# Single-residue changes in a minibinder against a bacterial RES domain protein

## The starting design

The starting design is a 71-residue, four-helix minibinder modelled against a bacterial RES domain-containing protein.

Target sequence: MLLWRLSGKQHAQALDGGYGLHFDGRWNTVGHAVTYCATSPALCVLEKLVHIEDPALLPELVMVCYEVPDGVPVQDVRLTDLPADWRRNEAWSQERGDAWHEGRSTLLLRVPSAIVPIGGSPDLNVLINQGHAAAANVRIIDQEPFSLDPRLF

Starting binder sequence: RKRFRNWVERMKKEYGLSTAAEVILSEFDALGLGKSDVKKQVEYFRKTLEKEPNDEEALYRAYILAVLSAM

Modelled complex:
């Protein structure tokens, strides 16, 4: 399967879960080697956009494509598995994601996007557990410099 | 902003507040400084946070740049 990450240029060749090691995310607390990807480049753009405070103050970005072999361990979190307030309850989603990462049960966790929370949508966030043995099978297959279209602002 | 405040509180409990600033500043050490506006702002954040690592507004703005780079 293909996964995408819109990364800062200096991190584009790294697949070490450095974000989750240093920062909290919706599905992790700091200290968990997790890489946040999406099932499409368009969702990567939306996920970046919601964090931008000042469009003049952006790092250089690279759109990275990962190839993950078929048959790797995958777990799904569906909208029906979530509490009604999940988008406003990051403590809950962080606890859920940390349990998955610490348990090392699967390489991938597929989760709903808080931006596009639609049942049956192909647009998902996909977390990679960089502490899982199968992480060595993930390949970077493309890296392209990327700039956000100014009309998005 | 809630995620930022929770992350700061977690870093403060486990490592100390100056460590949160150090994590953000170490991200800036890795940045390519090709754009002059970004370079000037990074230099401002570095100077400000070295003097006052608990300046919350400066810390938040620096955190956003670091997160955009790292995520």
């Amino acid at each position: 399967m293909l996964l995408w990450r819109l990364s800062g240029k200096q991190h584009a060749q790294a697949l070490d879960g450095g974000y989750g090691l240093h920062f909290d995310g919706r599905w992790n607390t700091v200290g968990h080697a997790v890489t946040y990807c999406a099932t499409s480049p368009a969702l990567c753009v939306l996920e970046k956009l919601v964090h931008i405070e000042d469009p003049a103050l952006l790092p250089e970005l690279v759109m990275v494509c990962y190839e993950v072999p078929d048959g790797v361990p995958v777990q799904d979190v569906r909208l029906t598995d979530l509490p009604a307030d999940w988008r406003r309850n990051e403590a809950w989603s962080q606890e859920r994601g940390d349990a998955w990462h610490e348990g090392r049960s699967t390489l991938l966790l597929r989760v709903p996007s808080a931006i596009v929370p639609i049942g049956g949508s192909p647009d998902l966030n996909v977390l990679i557990n960089q502490g899982h043995a199968a992480a060595a099978n993930v390949r970077i297959i493309d890296q392209e410099p990327f700039s956000l279209d100014p009309r998005l602002f | 902003r809630k995620r930022f405040r929770n992350w700061v509180e977690r870093m403060k409990k486990e490592y100390g507040l100056s460590t949160a600033a150090e994590v953000i500043l170490s991200e800036f050490d890795a940045l390519g400084l090709g754009k002059s506006d970004v370079k000037k702002q990074v230099e401002y954040f570095r100077k400000t946070l070295e003097k006052e690592p608990n300046d919350e507004e400066a810390l938040y703005r620096a955190y956003i740049l670091a997160v955009l780079s790292a995520m």

Helix 1 of the binder lies along the target loop containing Phe23, Asp24 and Val30, and helix 2 meets target Gln10 and His11. Helix 3 rests on target Leu57, while helix 4 and the C-terminus reach target Tyr19, Phe23 and the stretch from Lys48 to Pro59.

All structures and binding outcomes here come from computation, not measurement. Each candidate carries one change in the binder and is compared with the parent, the best design up to that point.

## Helix 4 and helix 1

The first change, p.Ile64Phe, replaces a helix 4 residue that only grazes target His51. It is expected to hurt. The ring packs against target Ile52 and Leu57, but binder Arg3 loses its packing on target Asp24, and binder Trp7 its hydrogen bond to target His22. The added bulk may shift the binder at the expense of helix 1.

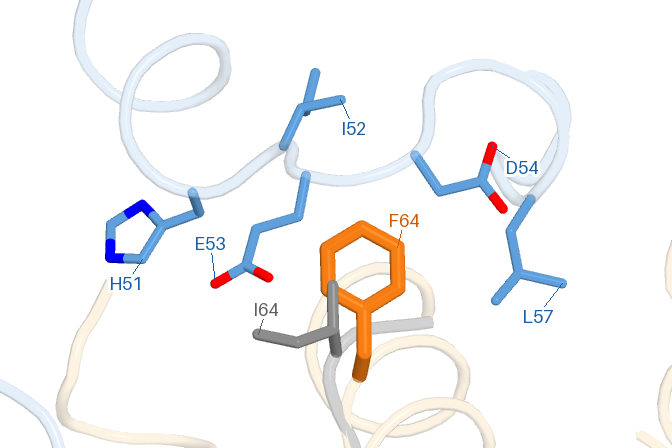
Close-up of p.Ile64Phe with target His51, Ile52 and Leu57, showing the old side chain in gray, the new one in orange and target residues in blue. These views use one predicted model apiece and draw its polar contacts as dashes; the text counts only contacts that most of the models share.

In helix 1, p.Trp7Tyr replaces an indole that hydrogen-bonds to the backbone of target His22 and packs on Phe23, Asp24 and Val30. The predicted effect is negative. Tyrosine only brushes this loop, and binder Met11 loses contact with target Val30. The smaller ring probably cannot supply both the indole's breadth and its well-placed NH.

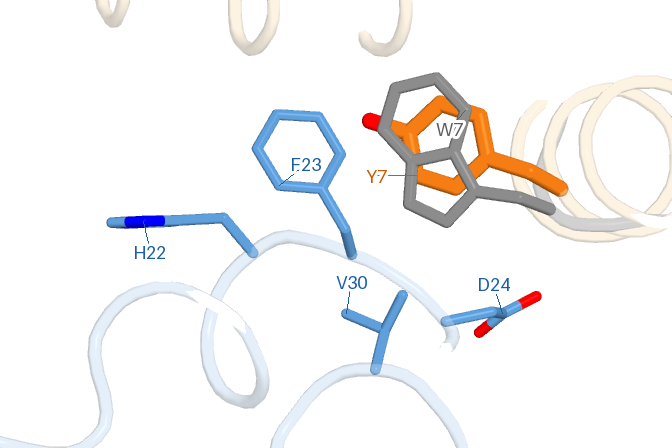
Position 7 in p.Trp7Tyr, with target His22, Phe23, Asp24 and Val30.

Back in helix 4, p.Tyr60Phe removes the hydroxyl from a residue that packs on and hydrogen-bonds to target Glu53. This is predicted to destabilize the complex severely, and no reliable binding arrangement emerges. The target carboxylate probably needs a polar partner here.

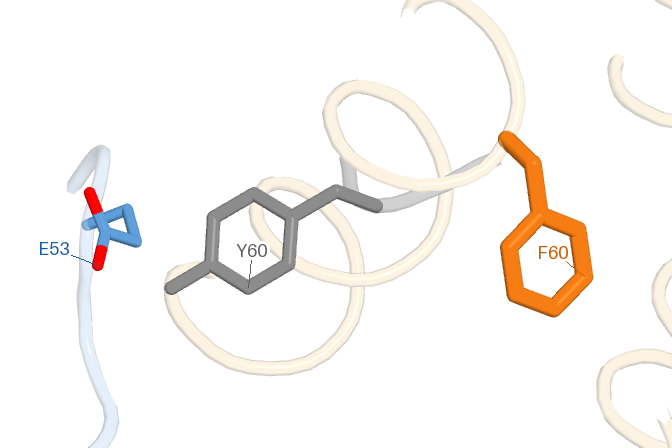
The p.Tyr60Phe candidate overlaid on the parent's pose, with target Glu53.

The change p.Ala70Asn affects a residue that packs on target Phe23 and makes a backbone hydrogen bond to target Arg5. It is expected to hurt greatly. The binder cannot be placed with confidence, perhaps because a larger, polar group fits poorly where a methyl meets the ring.

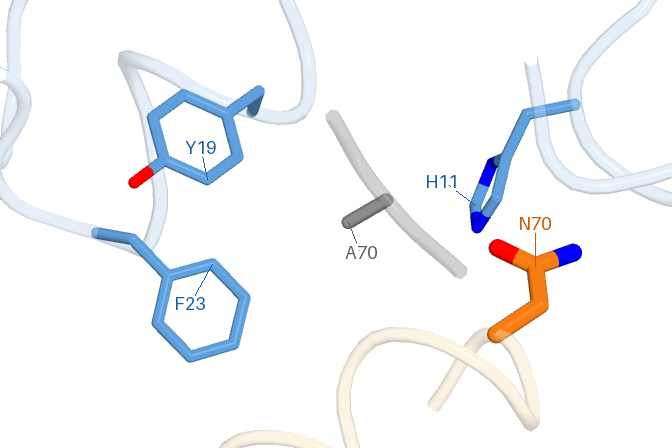
An overlay of p.Ala70Asn on the parent's pose, with target His11, Tyr19 and Phe23.

Binder Tyr63 also packs on target Phe23, and p.Tyr63Gln exchanges its ring for a flexible amide. The predicted effect is strongly negative, with no dependable pose. Glutamine presumably cannot reproduce the fit between the two rings.

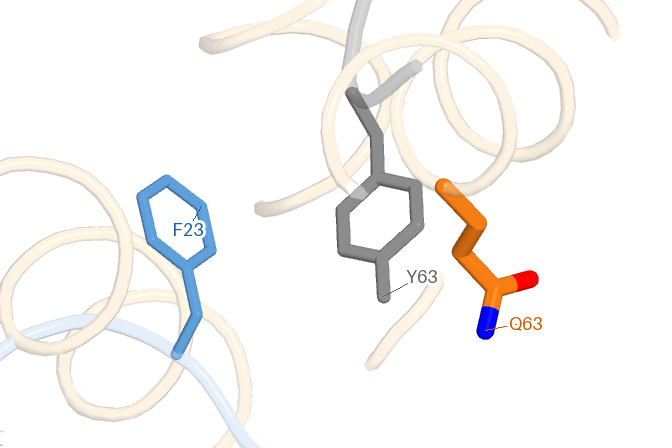
The p.Tyr63Gln candidate superposed on the parent's pose, with target Phe23.

With p.Tyr63Trp, the same position facing target Phe23 receives a larger ring. This is predicted to destabilize the complex sharply, again leaving the pose uncertain. Aromatic character alone appears insufficient, and the site may depend on the size and shape of tyrosine.

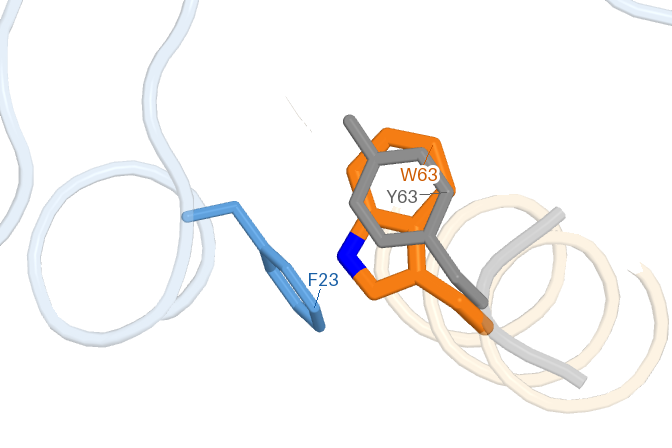
Close-up of p.Tyr63Trp with target Phe23.

## Helix 2 and the chain ends

In helix 2, p.Leu31Tyr alters a residue in marginal contact with target Gln10 and Pro59. It is expected to hurt badly, and the model settles on no convincing complex. Crowding is possible, although such light original contacts do not explain the result.

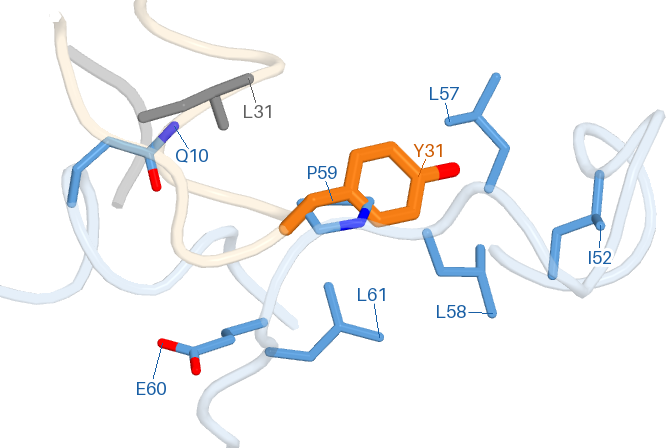
The p.Leu31Tyr candidate placed on the parent's pose, with target Gln10 and Leu57 to Leu61.

The binder's last residue packs on target Tyr19, Lys48 and His51, and p.Met71Asp makes it short and acidic. The predicted effect is large and negative, without a trustworthy pose. Despite the nearby lysine, this site probably needs the long, nonpolar side chain.

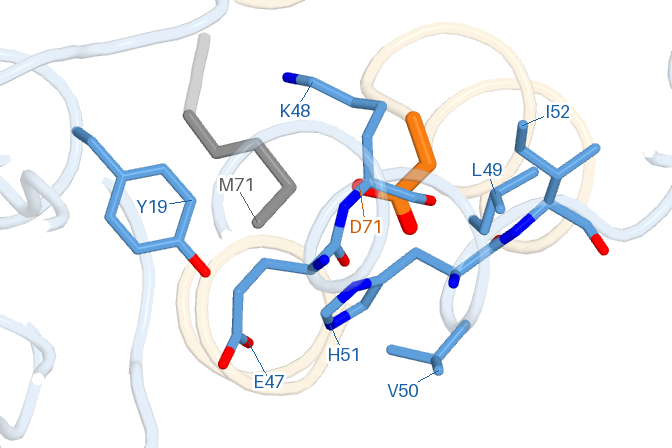
An overlay of p.Met71Asp on the parent's pose, with target Tyr19, Glu47, Lys48 and His51.

The change p.Met71Gln offers the same target residues a neutral side chain closer to methionine in length. It is predicted to destabilize the complex heavily, and placement is again unreliable. Charge and length alone thus seem not to be the issue, which points to methionine's hydrophobicity.

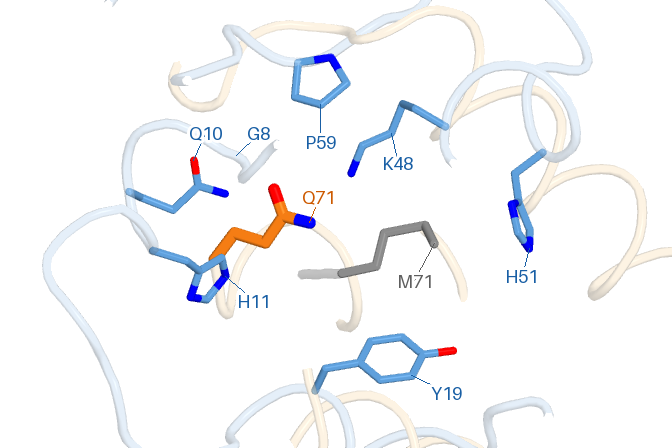
The p.Met71Gln candidate set on the parent's pose, with target Tyr19, Lys48 and His51.

Near the N-terminus, p.Lys2Arg preserves the positive charge of a residue that just reaches target Arg88. This is expected to hurt severely, with no credible pose. Both side chains would face a like charge, so the contacts leave the result unexplained.

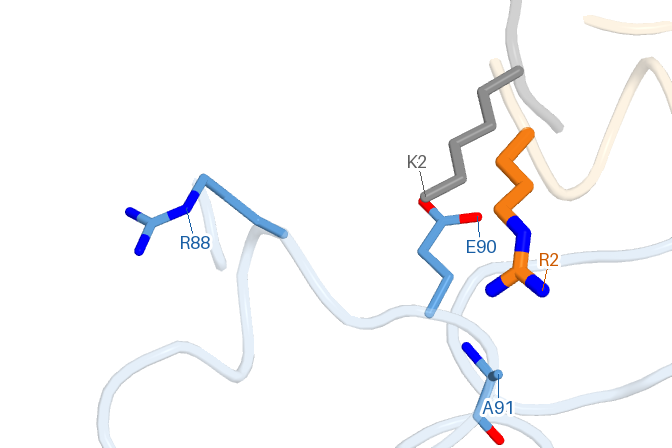
The p.Lys2Arg candidate overlaid on the parent's pose, with target Arg88, Glu90 and Ala91.

## Helix 4 and the neighbouring helix 2

In helix 4, p.Leu65Tyr enlarges a residue that lightly touches target Leu57 and Pro59. The predicted effect is negative. Tyrosine packs on both, and binder Leu31 gains target His11 and His22. However, binder Gln41 loses target Leu57, and binder Leu68 loses target His51. The ring may displace neighbouring contacts rather than add to them.

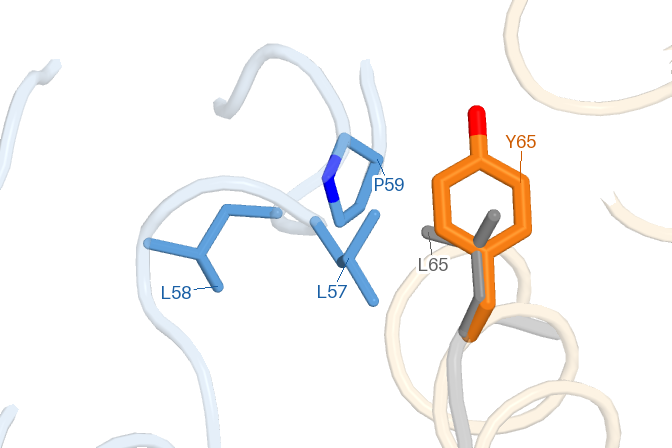
Position 65 in p.Leu65Tyr, with target Leu57, Leu58 and Pro59.

With p.Tyr60Arg, a positive charge replaces the ring that packs on and hydrogen-bonds to target Glu53. The change is expected to hurt. Arginine forms a salt bridge with that glutamate, but the packing is gone. Together with the larger penalty for phenylalanine, this suggests that a polar tip matters most and that the ring also contributes.

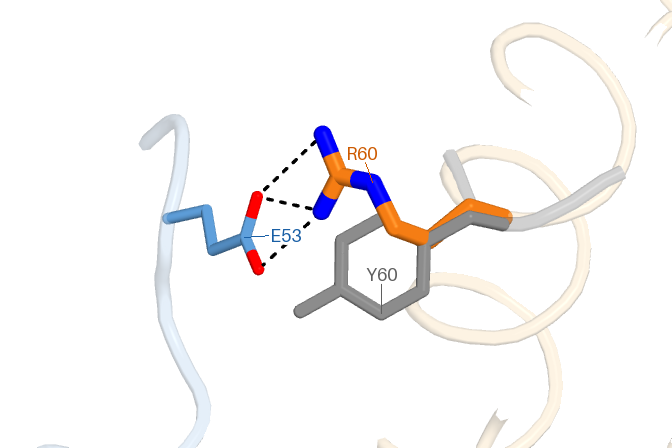
Close-up of p.Tyr60Arg with target Glu53.

The change p.Ile24Tyr falls on a helix 2 residue with no consistent target contact. It is predicted to destabilize the complex greatly. Tyrosine makes no lasting contact either, and although a few contacts appear elsewhere, binder Trp7 loses its hold on target His22, Phe23 and Asp24. The larger residue may disturb how the binder's helices pack together.

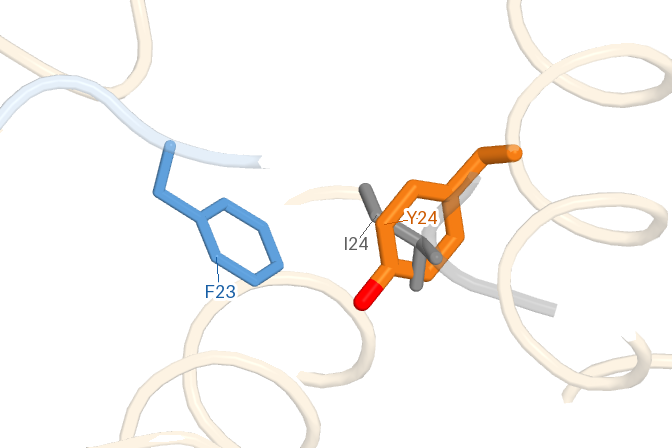
Position 24 in p.Ile24Tyr, with target Phe23.

Near the end of helix 4, p.Ser69Leu replaces a serine that hydrogen-bonds to target Gln10, shares a backbone hydrogen bond with Gly8 and packs on Pro59. The predicted effect is strongly negative, and no pose is well supported. Leucine may be too bulky and nonpolar for this spot.

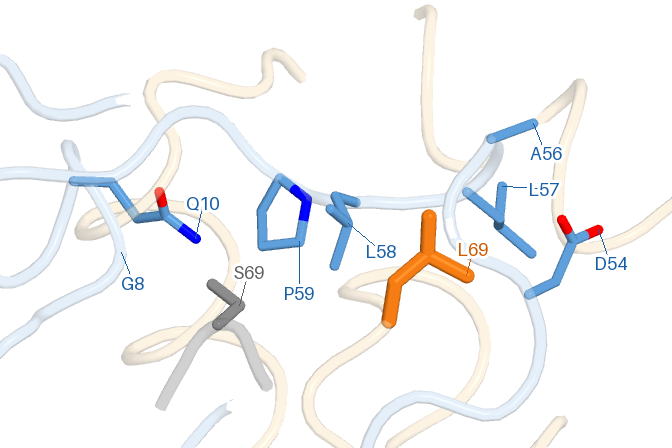
An overlay of p.Ser69Leu on the parent's pose, with target Gly8, Gln10 and Pro59.

The change p.Leu65Asn puts a small amide where leucine grazes target Leu57 and Pro59. It is predicted to stabilize the complex, and this candidate becomes the parent. Asparagine merely skims target Leu57, while binder Gln41 gains a hydrogen bond to the backbone of target Ala56. Binder Leu68 loses packing on target His51 and Pro59, and binder Ser69 loses its bond to target Gly8. Binder Leu31 gains target His11 and His22, but it also does so with tyrosine at position 65, so that cannot be the whole explanation. A smaller, polar residue may let helix 3 settle against the target.

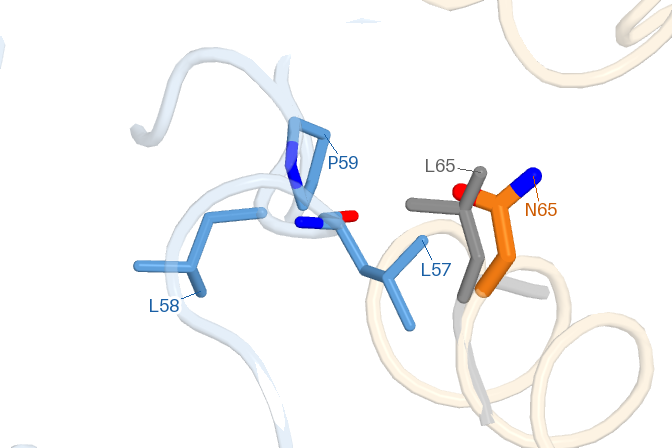
Close-up of p.Leu65Asn with target Leu57, Leu58 and Pro59.

## The C-terminal region and helix 1

In the parent carrying Asn65, binder Met71 packs on target Tyr19, Lys48 and His51 and makes a backbone hydrogen bond to target Arg5. Here p.Met71Asn is expected to hurt greatly. Of those contacts, asparagine keeps only Tyr19, and a new bond from binder Asn65 to the backbone of target Leu57 does not compensate. As with aspartate and glutamine, a polar side chain seems a poor match.

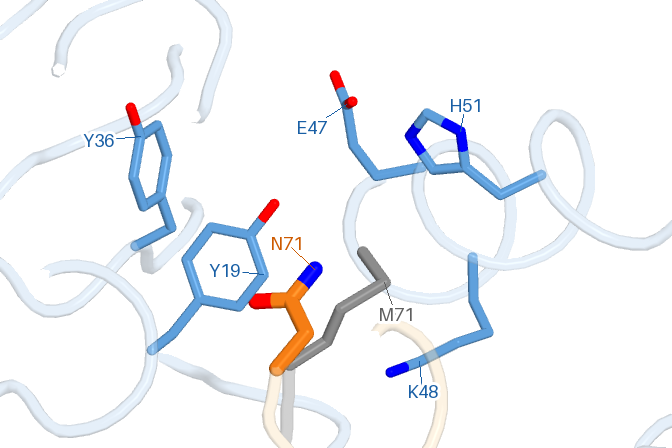
Position 71 in p.Met71Asn, with target Tyr19, Lys48 and His51.

The change p.Ser69Val replaces a serine that now only brushes target Gly8, His11 and Pro59. Its predicted effect is negative. Valine packs on target Pro59, and binder Leu68 regains target His51, but binder Glu27 and Leu31 lose packing on target His22 and His11, respectively. Considered with the leucine result, this suggests that nonpolar bulk here interferes with the seating of the binder.

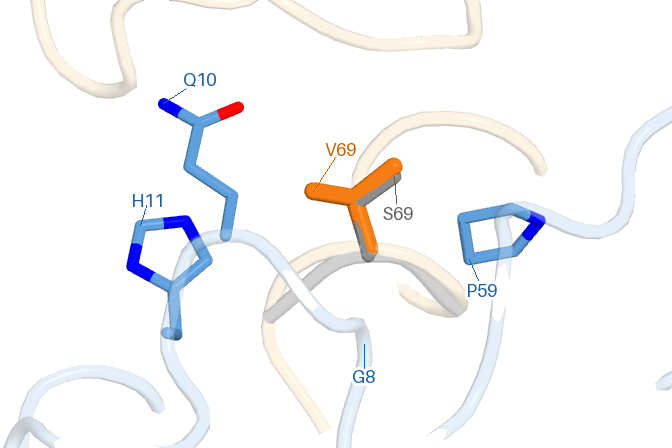
Close-up of p.Ser69Val with target Gly8, Gln10, His11 and Pro59.

In helix 1, p.Glu14Arg reverses the charge of a residue that has no persistent target contact. This is expected to help, and the change is retained. Arginine just reaches target Val30 and Gly31, and binder Leu68 packs on target His51 again. A more favorable charge near target Asp24 is conceivable, but these modest contacts do not establish a cause.

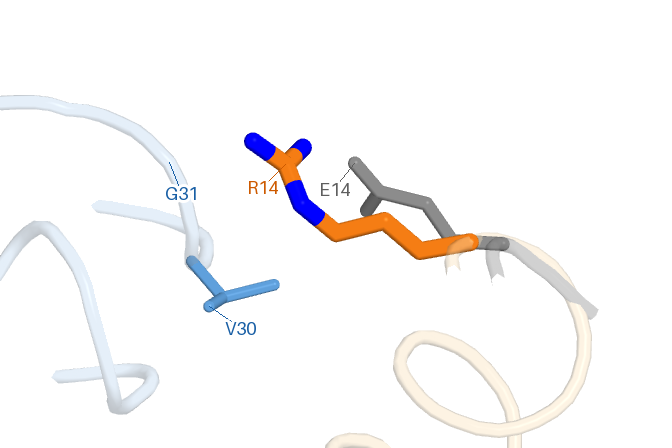
Position 14 in p.Glu14Arg, with target Val30 and Gly31.

## The final design

The best design combines p.Leu65Asn and p.Glu14Arg. Its predicted binding is far better than that of the starting design, and its interface is modelled with confidence.

Final binder sequence: RKRFRNWVERMKKRYGLSTAAEVILSEFDALGLGKSDVKKQVEYFRKTLEKEPNDEEALYRAYINAVLSAM

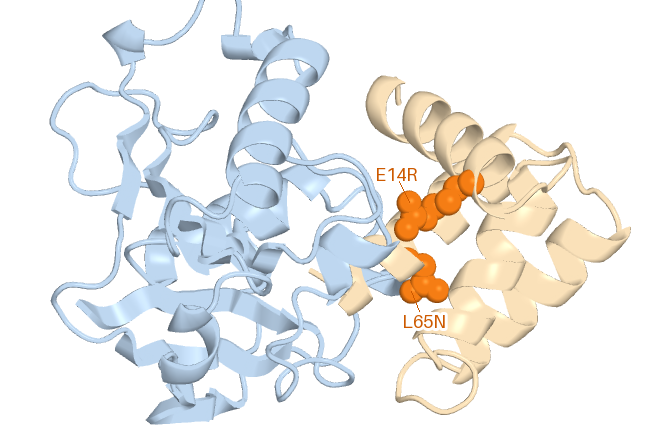
The final complex, with the target in pale blue, the binder in pale orange and the p.Glu14Arg and p.Leu65Asn side chains as orange spheres.

## What the target favors

The predictions favor close packing around target Phe23, with tryptophan at binder position 7, tyrosine at 63 and a small alanine at 70. They favor long, hydrophobic methionine at 71 against target Tyr19, Lys48 and His51. At position 60, facing target Glu53, tyrosine's ring and polar tip are preferred, although the final model shows only packing there. Salt bridges from binder Arg3, Arg10 and Arg61 to target Glu90, Asp24 and Asp54, respectively, also feature in that model, but no candidate tests them.

At the margins, the predictions favor asparagine at binder position 65, serine at 69, arginine at 14 and the original lysine at 2. They disfavor polar replacements at 70 and 71, nonpolar bulk at 69, and aromatic rings at 24, 31, 64 and 65. Against this target, extra packing at one position repeatedly comes with losses elsewhere, so the predictions favor changes that preserve the contacts around target Phe23 and binder Met71.